Mutating a nanobody against a clostridial InsH transposase domain

The target was a transposase InsH N-terminal domain-containing protein from Clostridia, with this sequence: MLGAWRSHSDYQSFLVENIQPIYASDKNRVLQFSEALSKLYNLDLDVLKPVLEPYYSNTGSPAKNQPEVFRSFVLMSLLKCHSITKWVYMLHHDDLLCYMIGVSPDNIPGVGTHYDLINRL

The starting binder was a 119-residue nanobody: QVQLVESGGGLVQAGGSLRLSCAASGYTSSIVWNGWYRQAPGKERELVAGIIVVSGKTYYADSVKGRFTISRDNAKNTVYLQMNSLKPEDTAVYYCAALVAGYVWFDYWGQGTQVTVSS

The two are predicted to dock like this:
Amino acid sequence: MLGAWRSHSDYQSFLVENIQPIYASDKNRVLQFSEALSKLYNLDLDVLKPVLEPYYSNTGSPAKNQPEVFRSFVLMSLLKCHSITKWVYMLHHDDLLCYMIGVSPDNIPGVGTHYDLINRL
Amino acid sequence: QVQLVESGGGLVQAGGSLRLSCAASGYTSSIVWNGWYRQAPGKERELVAGIIVVSGKTYYADSVKGRFTISRDNAKNTVYLQMNSLKPEDTAVYYCAALVAGYVWFDYWGQGTQVTVSS
Repeated sequence: MLGAWRSHSDYQSFLVENIQPIYASDKNRVLQFSEALSKLYNLDLDVLKPVLEPYYSNTGSPAKNQPEVFRSFVLMSLLKCHSITKWVYMLHHDDLLCYMIGVSPDNIPGVGTHYDLINRL
Repeated sequence: QVQLVESGGGLVQAGGSLRLSCAASGYTSSIVWNGWYRQAPGKERELVAGIIVVSGKTYYADSVKGRFTISRDNAKNTVYLQMNSLKPEDTAVYYCAALVAGYVWFDYWGQGTQVTVSS
């Protein structure tokens, strides 16, 4: 079953709140991702929640952070990274990438979590 | 495009107040964040206050907390900086900025308005 689902508007607030200090100190670090930021900011995943629900079993633990894992794959694709292992390493080494997918640096989805979403879909 | 026009700067005595305004025009529905920056002669530009459009959450530099208030009138696409208990060290050119989430994320800046605080 689907677990907690951060809304699109809550994601938008989270993104801007967390990137604002980085933008203030080094705007080029943020603006190098200007196209990816715009795509993720405008990607309303709330409309996908009922579409994705049939792919989750009615038993076991709720799948948490699914919009964040989905954004992770979108950003991975936008940045042309082709290895989940390499991608998770990049997330662990760049707080800005974490905020872009909608997670804090202390709550990064691991390699297994990424494969779980692929295998479910 | 977004155009930003500041107003409200001027000369004021220490302890006084000023209210800066920044009117945005153009494709303003994509503004995600507004900020007020200042730059004193010989110093680097610094963020003074910011506001997140979606949530209304605010940020203030430590040097202005409790004295300055940022606000936004969403209907008018105007951001304000209320500056109270002004000090000579607040003397600077104040710039309005907007971060826009259009096709690409880009920032826009006003022309600046001078604030001078006399002792």

The site was a helical surface running from target Ser9 to Asn42. Nanobody residues are numbered sequentially, rather than by an antibody scheme. At the start, binder CDR1 lay against target Val16, Gln20 and Tyr41, CDR2 met Val16 and Glu17, and CDR3 reached Ile19, Tyr23 and the stretch from Ser34 to Tyr41.

All structures and all verdicts on binding came from computation, not measurement. Each design added one binder mutation to the best design so far, and only predicted improvements were carried forward.

1. Ser55 to Tyr, in CDR2, greatly weakened predicted affinity. The serine had only grazed target Ser13, and with tyrosine no reliable complex emerged. There may have been too little room for a ring.

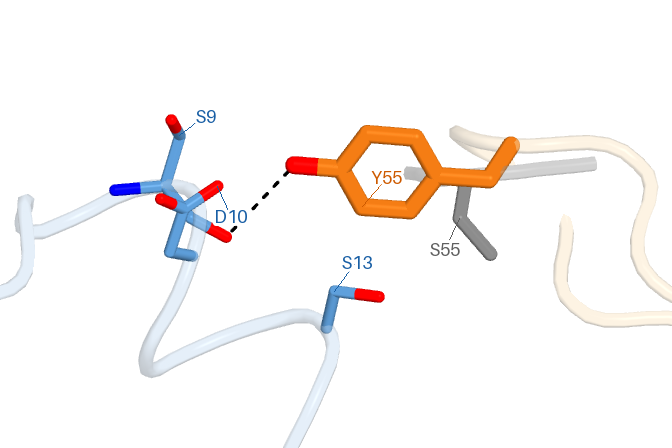
Ser55 to Tyr near target Ser9, Asp10 and Ser13, with the old side chain gray, the new one orange and target residues blue. Only one of the repeated predictions is pictured each time, with dashes for its possible hydrogen bonds; the description keeps to bonds found in a majority of the models.

2. Ile52 to Trp, also in CDR2, placed far below the best design so far in predicted binding. Isoleucine had packed against target Val16 and Glu17, whereas the tryptophan variant found no convincing fit. The indole was probably too large for that space.

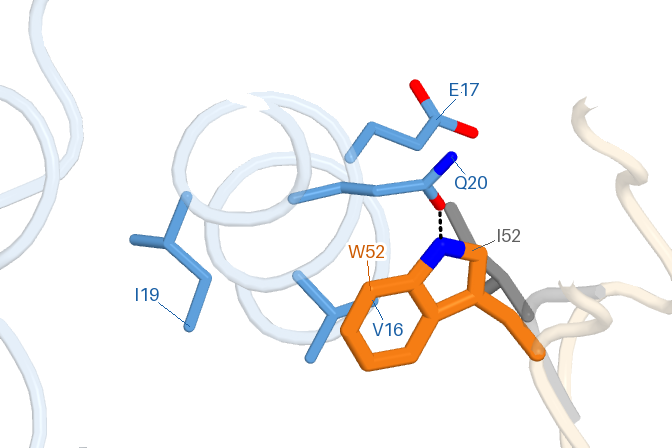
Ile52 to Trp beside target Val16, Glu17, Ile19 and Gln20.

3. Val54 to Ile, in CDR2, was predicted to be weaker than the best design so far. Valine had brushed target Ser9, Ser13 and Tyr41, while isoleucine packed against Ser9, Gln12 and Ser13. The added contact did not explain the loss, though extra hydrocarbon may gain little against such polar residues.

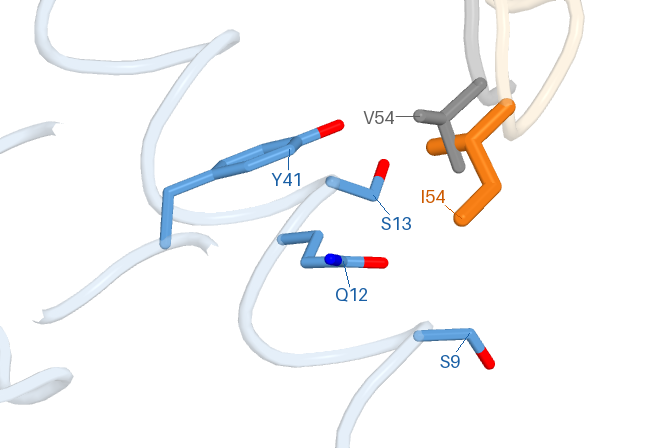
Val54 to Ile with target Ser9, Gln12, Ser13 and Tyr41.

4. Ala101 to Pro, in CDR3, sharply lowered predicted affinity. Alanine had rested on target Tyr41, and the proline variant could not be placed with confidence. Proline restricts the backbone and lacks an amide hydrogen, either of which could have upset the loop.

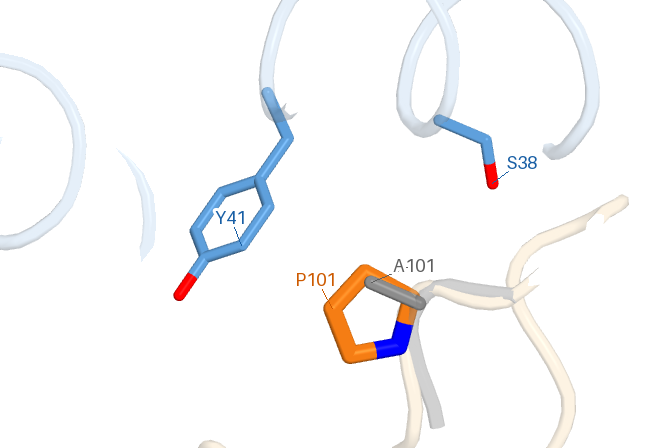
Ala101 to Pro near target Ser38 and Tyr41.

5. Ile52 to Phe fell well below the best design so far in modelled binding. No dependable pose replaced the isoleucine's packing on target Val16 and Glu17. As with tryptophan, a rigid ring seemed a poor substitute for a compact aliphatic side chain.

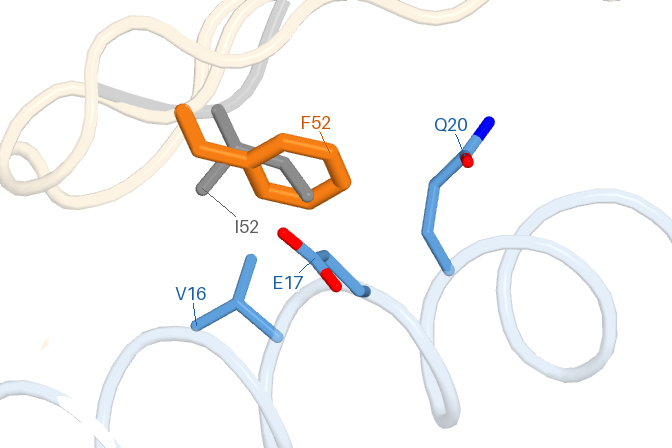
Ile52 to Phe beside target Val16, Glu17 and Gln20.

6. Trp33 to Thr, in CDR1, was predicted to be about equivalent to the best design so far. Tryptophan had packed on target Val16 and Gln20, which threonine scarcely reached. Binder Tyr59 picked up Gln20, perhaps compensating, while binder Asp107 stopped packing on target Tyr23. Trp33 was retained.

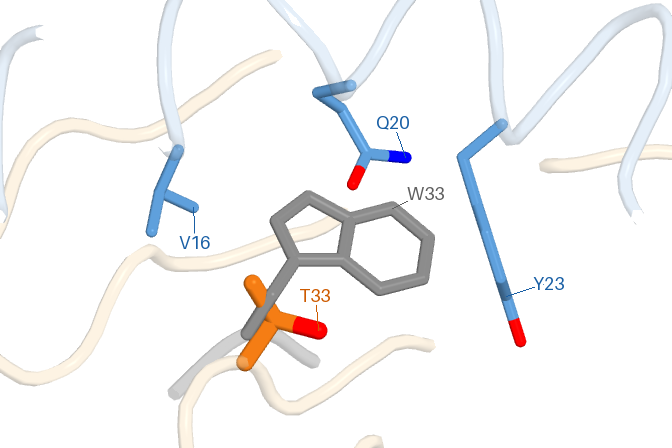
Trp33 to Thr with target Val16, Gln20 and Tyr23.

7. Asp107 to Glu, in CDR3, improved predicted affinity and was carried forward. Aspartate had hydrogen-bonded to and packed on target Tyr23, and formed a salt bridge with Lys27. Glutamate kept the packing and made a backbone hydrogen bond to Tyr23, but lost the bridge. Binder Leu99 gained target Gln20, and binder Trp105 lost target Leu15. These exchanges did not clearly account for the gain.

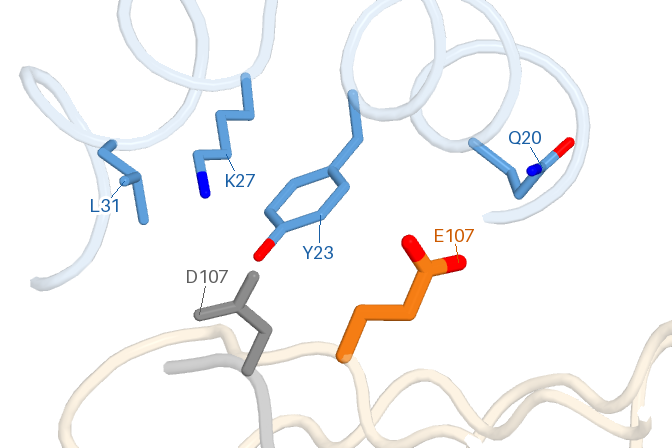
Asp107 to Glu among target Gln20, Tyr23, Lys27 and Leu31.

8. Trp105 to Phe, in CDR3, rose above the best design so far in predicted binding and was kept. Tryptophan had packed on target Ile19, Leu37, Ser38 and Tyr41, with a hydrogen bond to Ser38 and a backbone one to Ser34. Phenylalanine packed on Ile19, Ser34 and Leu37, and bonded to Ser34 backbone to backbone. Binder Ala101 now packed on target Tyr41 and made a backbone hydrogen bond to Asn42. The smaller ring may have let the loop settle better while still covering the hydrophobic patch.

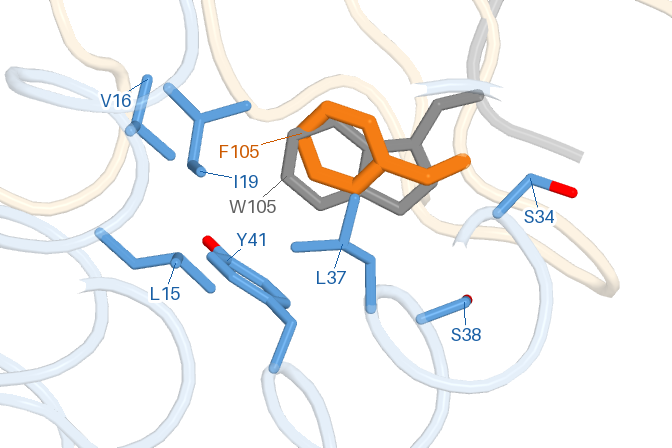
Trp105 to Phe among target Leu15, Val16, Ile19, Ser34, Leu37, Ser38 and Tyr41.

9. Ile52 to Lys was predicted to be much weaker than the best design so far. Isoleucine by then packed on target Ser13, Val16 and Glu17, and lysine gave no credible complex despite the nearby acid. Together with the aromatic variants, this suggested a need for compact, nonpolar packing.

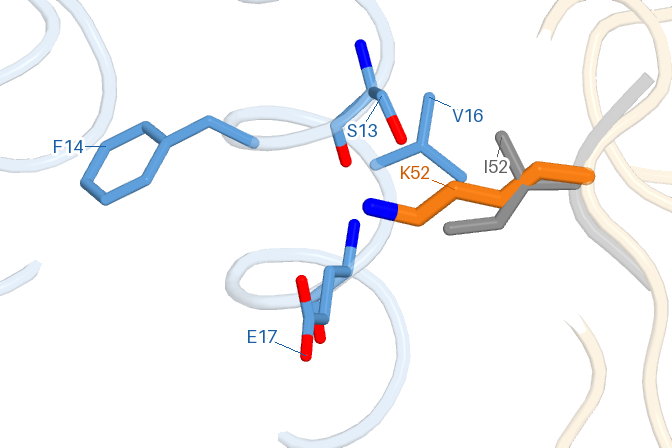
Ile52 to Lys, overlaid on the earlier design's pose, with target Ser13, Phe14, Val16 and Glu17.

10. Ser55 to Ala markedly reduced predicted affinity. The serine now hydrogen-bonded to target Ser13, which alanine hardly touched. CDR3 gained some packing, but binder Ile52 lost Ser13, and binder Tyr37 and Leu99 lost target Gln20. Since tyrosine had also fared badly, the position seemed to need both small size and a hydroxyl.

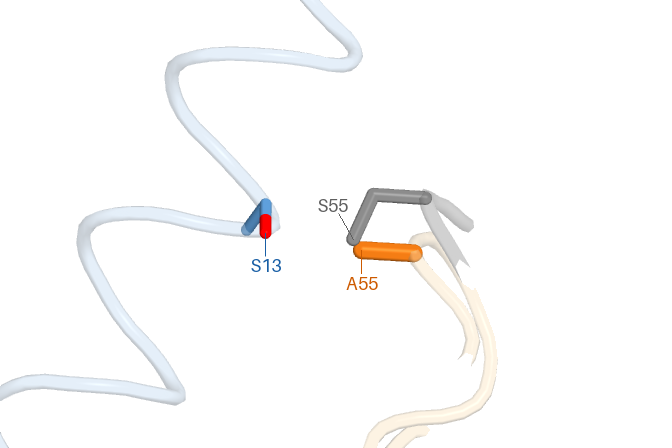
Ser55 to Ala beside target Ser13.

11. Phe105 to Ser came out far below the best design so far in predicted binding. The ring had covered target Ile19, Ser34 and Leu37, and without it no reliable pose was found. A small polar side chain presumably left that patch unfilled.

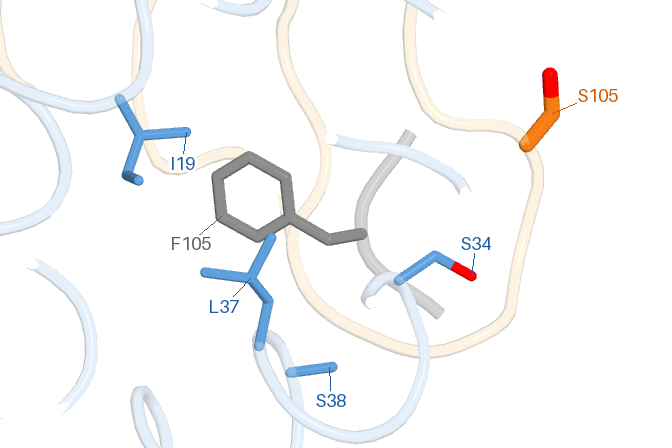
Phe105 to Ser, overlaid on the earlier design's pose, with target Ile19, Ser34, Leu37 and Ser38.

12. Phe105 to Thr was also expected to bind much more weakly than the best design so far. Again the model could not settle on a complex. Threonine's extra methyl was probably too little to replace the ring against target Ile19 and Leu37.

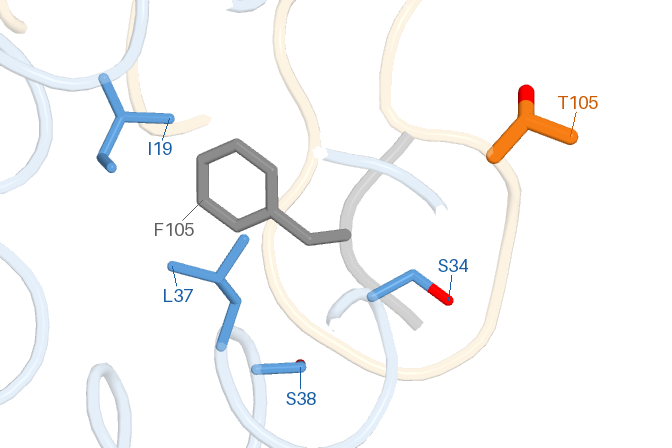
Phe105 to Thr, overlaid on the earlier design's pose, with target Ile19, Ser34, Leu37 and Ser38.

13. Phe105 to Val severely weakened predicted affinity. Valine is nonpolar, yet it too left the binding mode uncertain. Hydrophobicity alone therefore seemed insufficient, and spanning target Ile19 and Leu37 probably took the reach of a ring.

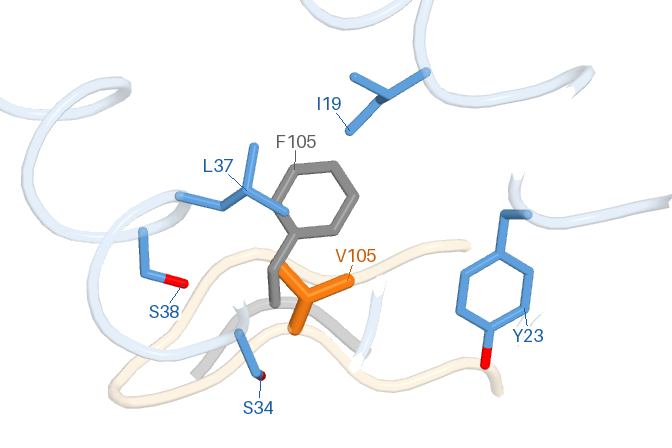
Phe105 to Val with target Ile19, Tyr23, Ser34, Leu37 and Ser38.

14. Lys57 to His, in CDR2, sat far below the best design so far in computed binding. Histidine kept lysine's packing on target Glu17 but lost the salt bridge. Binder Ser55 gained a hydrogen bond to Glu17, while binder Ile52 and Val54 lost target Ser13 and Ser9, respectively. Shorter and mostly neutral, histidine probably could not replace the charge pair.

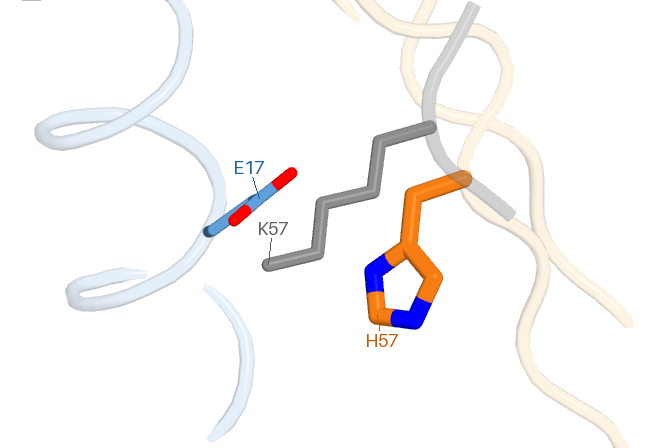
Lys57 to His beside target Glu17.

15. Glu107 to Val was predicted to be much weaker than the best design so far. Both residues packed on target Tyr23 and made a backbone hydrogen bond to it, so their own contacts offered no explanation. Binder Phe105 gained packing on target Ser38 and Tyr41, but binder Leu99 lost Gln20 and Tyr23, hinting that the branched valine shifted the loop.

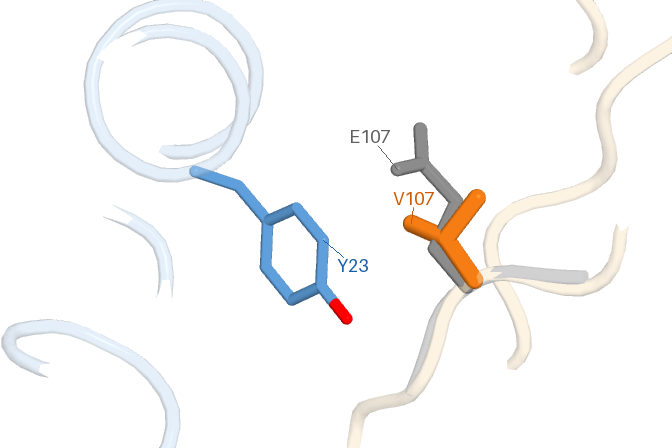
Glu107 to Val beside target Tyr23.

16. Val104 to Pro, in CDR3, cut predicted affinity steeply. Valine had packed on target Ser34, and proline yielded no trustworthy pose. It may have distorted the backbone just where the neighboring binder Phe105 hydrogen-bonded to Ser34.

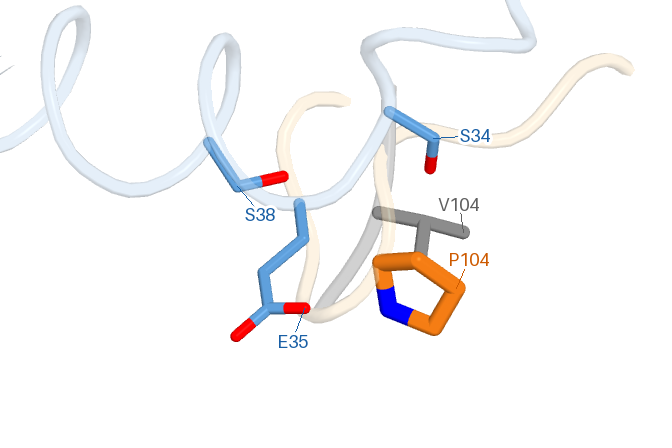
Val104 to Pro near target Ser34, Glu35 and Ser38.

17. Trp33 to Tyr placed roughly level with the best design so far in predicted binding. Tyrosine gave up tryptophan's contact with target Val16, but kept the packing on Gln20 and added a hydrogen bond to it. As with threonine, binder Tyr59 picked up Gln20, while binder Tyr37 lost its hydrogen bond there. The position appeared tolerant, and Trp33 stayed.

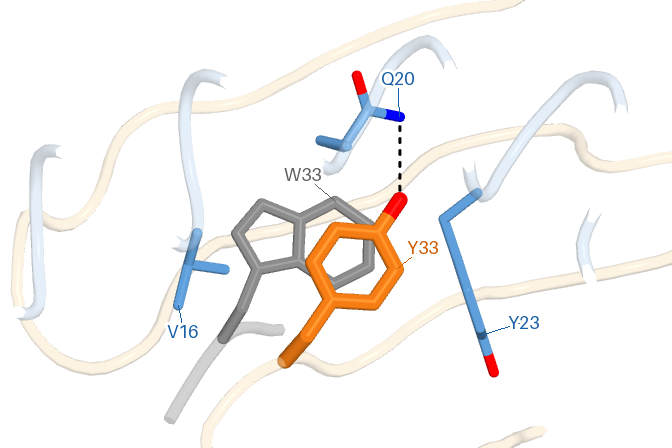
Trp33 to Tyr with target Val16, Gln20 and Tyr23.

18. Leu99 to Trp, in CDR3, was predicted to be stronger than the best design so far and replaced it. Leucine had packed on target Gln20 and Tyr23, and tryptophan extended this to Val16 and Ile19. Binder Ala101, Val104 and Phe105 gained packing on target Ser38, Glu35 and Tyr23, respectively. The broad indole likely filled spare room along the helix, outweighing hydrogen bonds lost by binder Tyr37 and Glu107.

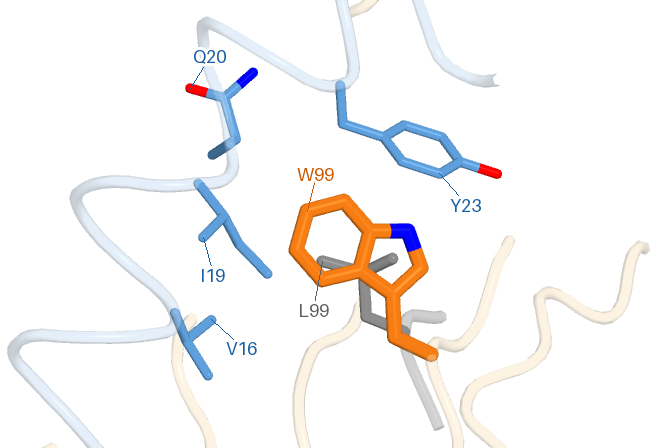
Leu99 to Trp with target Val16, Ile19, Gln20 and Tyr23.

19. Ala101 to Arg greatly lowered predicted affinity. Alanine had packed on target Ser38 and Tyr41, with backbone hydrogen bonds to Ser38 and Asn42. Arginine kept Tyr41 and hydrogen-bonded to Asn42, but lost Ser38. Binder Phe105 traded target Ile19 and Tyr23 for Ser38 and Tyr41. Given the proline result, the loop seemed to need a small residue with an ordinary backbone here.

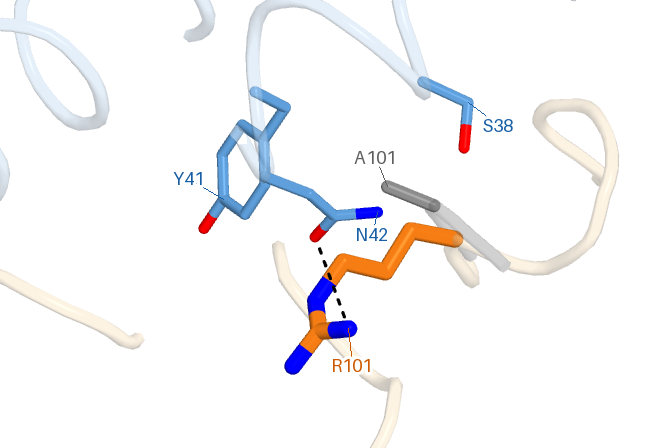
Ala101 to Arg with target Ser38, Tyr41 and Asn42.

The best design overall combined Asp107 to Glu, Trp105 to Phe and Leu99 to Trp, all in CDR3. It had a confidently modelled interface and was predicted to bind far better than the start. Its sequence was: QVQLVESGGGLVQAGGSLRLSCAASGYTSSIVWNGWYRQAPGKERELVAGIIVVSGKTYYADSVKGRFTISRDNAKNTVYLQMNSLKPEDTAVYYCAAWVAGYVFFEYWGQGTQVTVSS

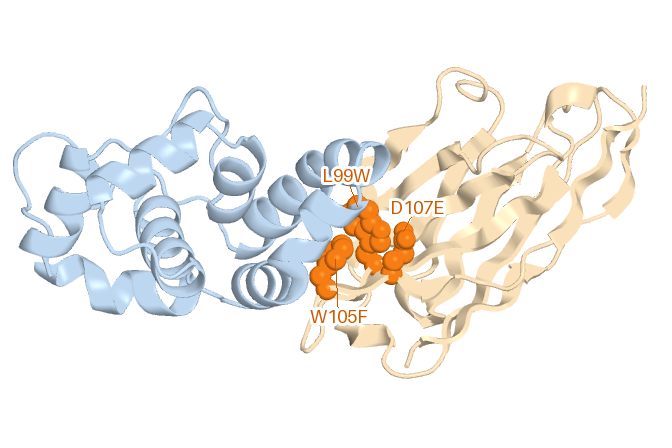
The final complex, with the target pale blue, the binder pale orange and side chains that differ from the start as orange spheres.

Against this target, the predictions favored an aromatic core in CDR3. Binder Trp99 covered target Val16, Ile19, Gln20 and Tyr23, while binder Phe105 packed on Ile19, Tyr23, Leu31, Ser34 and Leu37. Position 105 needed a ring, with phenylalanine preferred to tryptophan. Around that core they favored a small binder Ala101, whose backbone bonded to target Ser38 and Asn42, and glutamate at binder position 107 beside target Tyr23.

In CDR2 they favored compact Ile52 on target Val16, valine over isoleucine at 54, the Ser55 hydroxyl for target Ser13, and the Lys57 charge for target Glu17. Position 33 in CDR1 accepted tryptophan, tyrosine or threonine. The predictions argued against rings or lysine at binder position 52, tyrosine or alanine at 55, histidine at 57, arginine at 101, proline at 101 or 104, small side chains at 105 and valine at 107.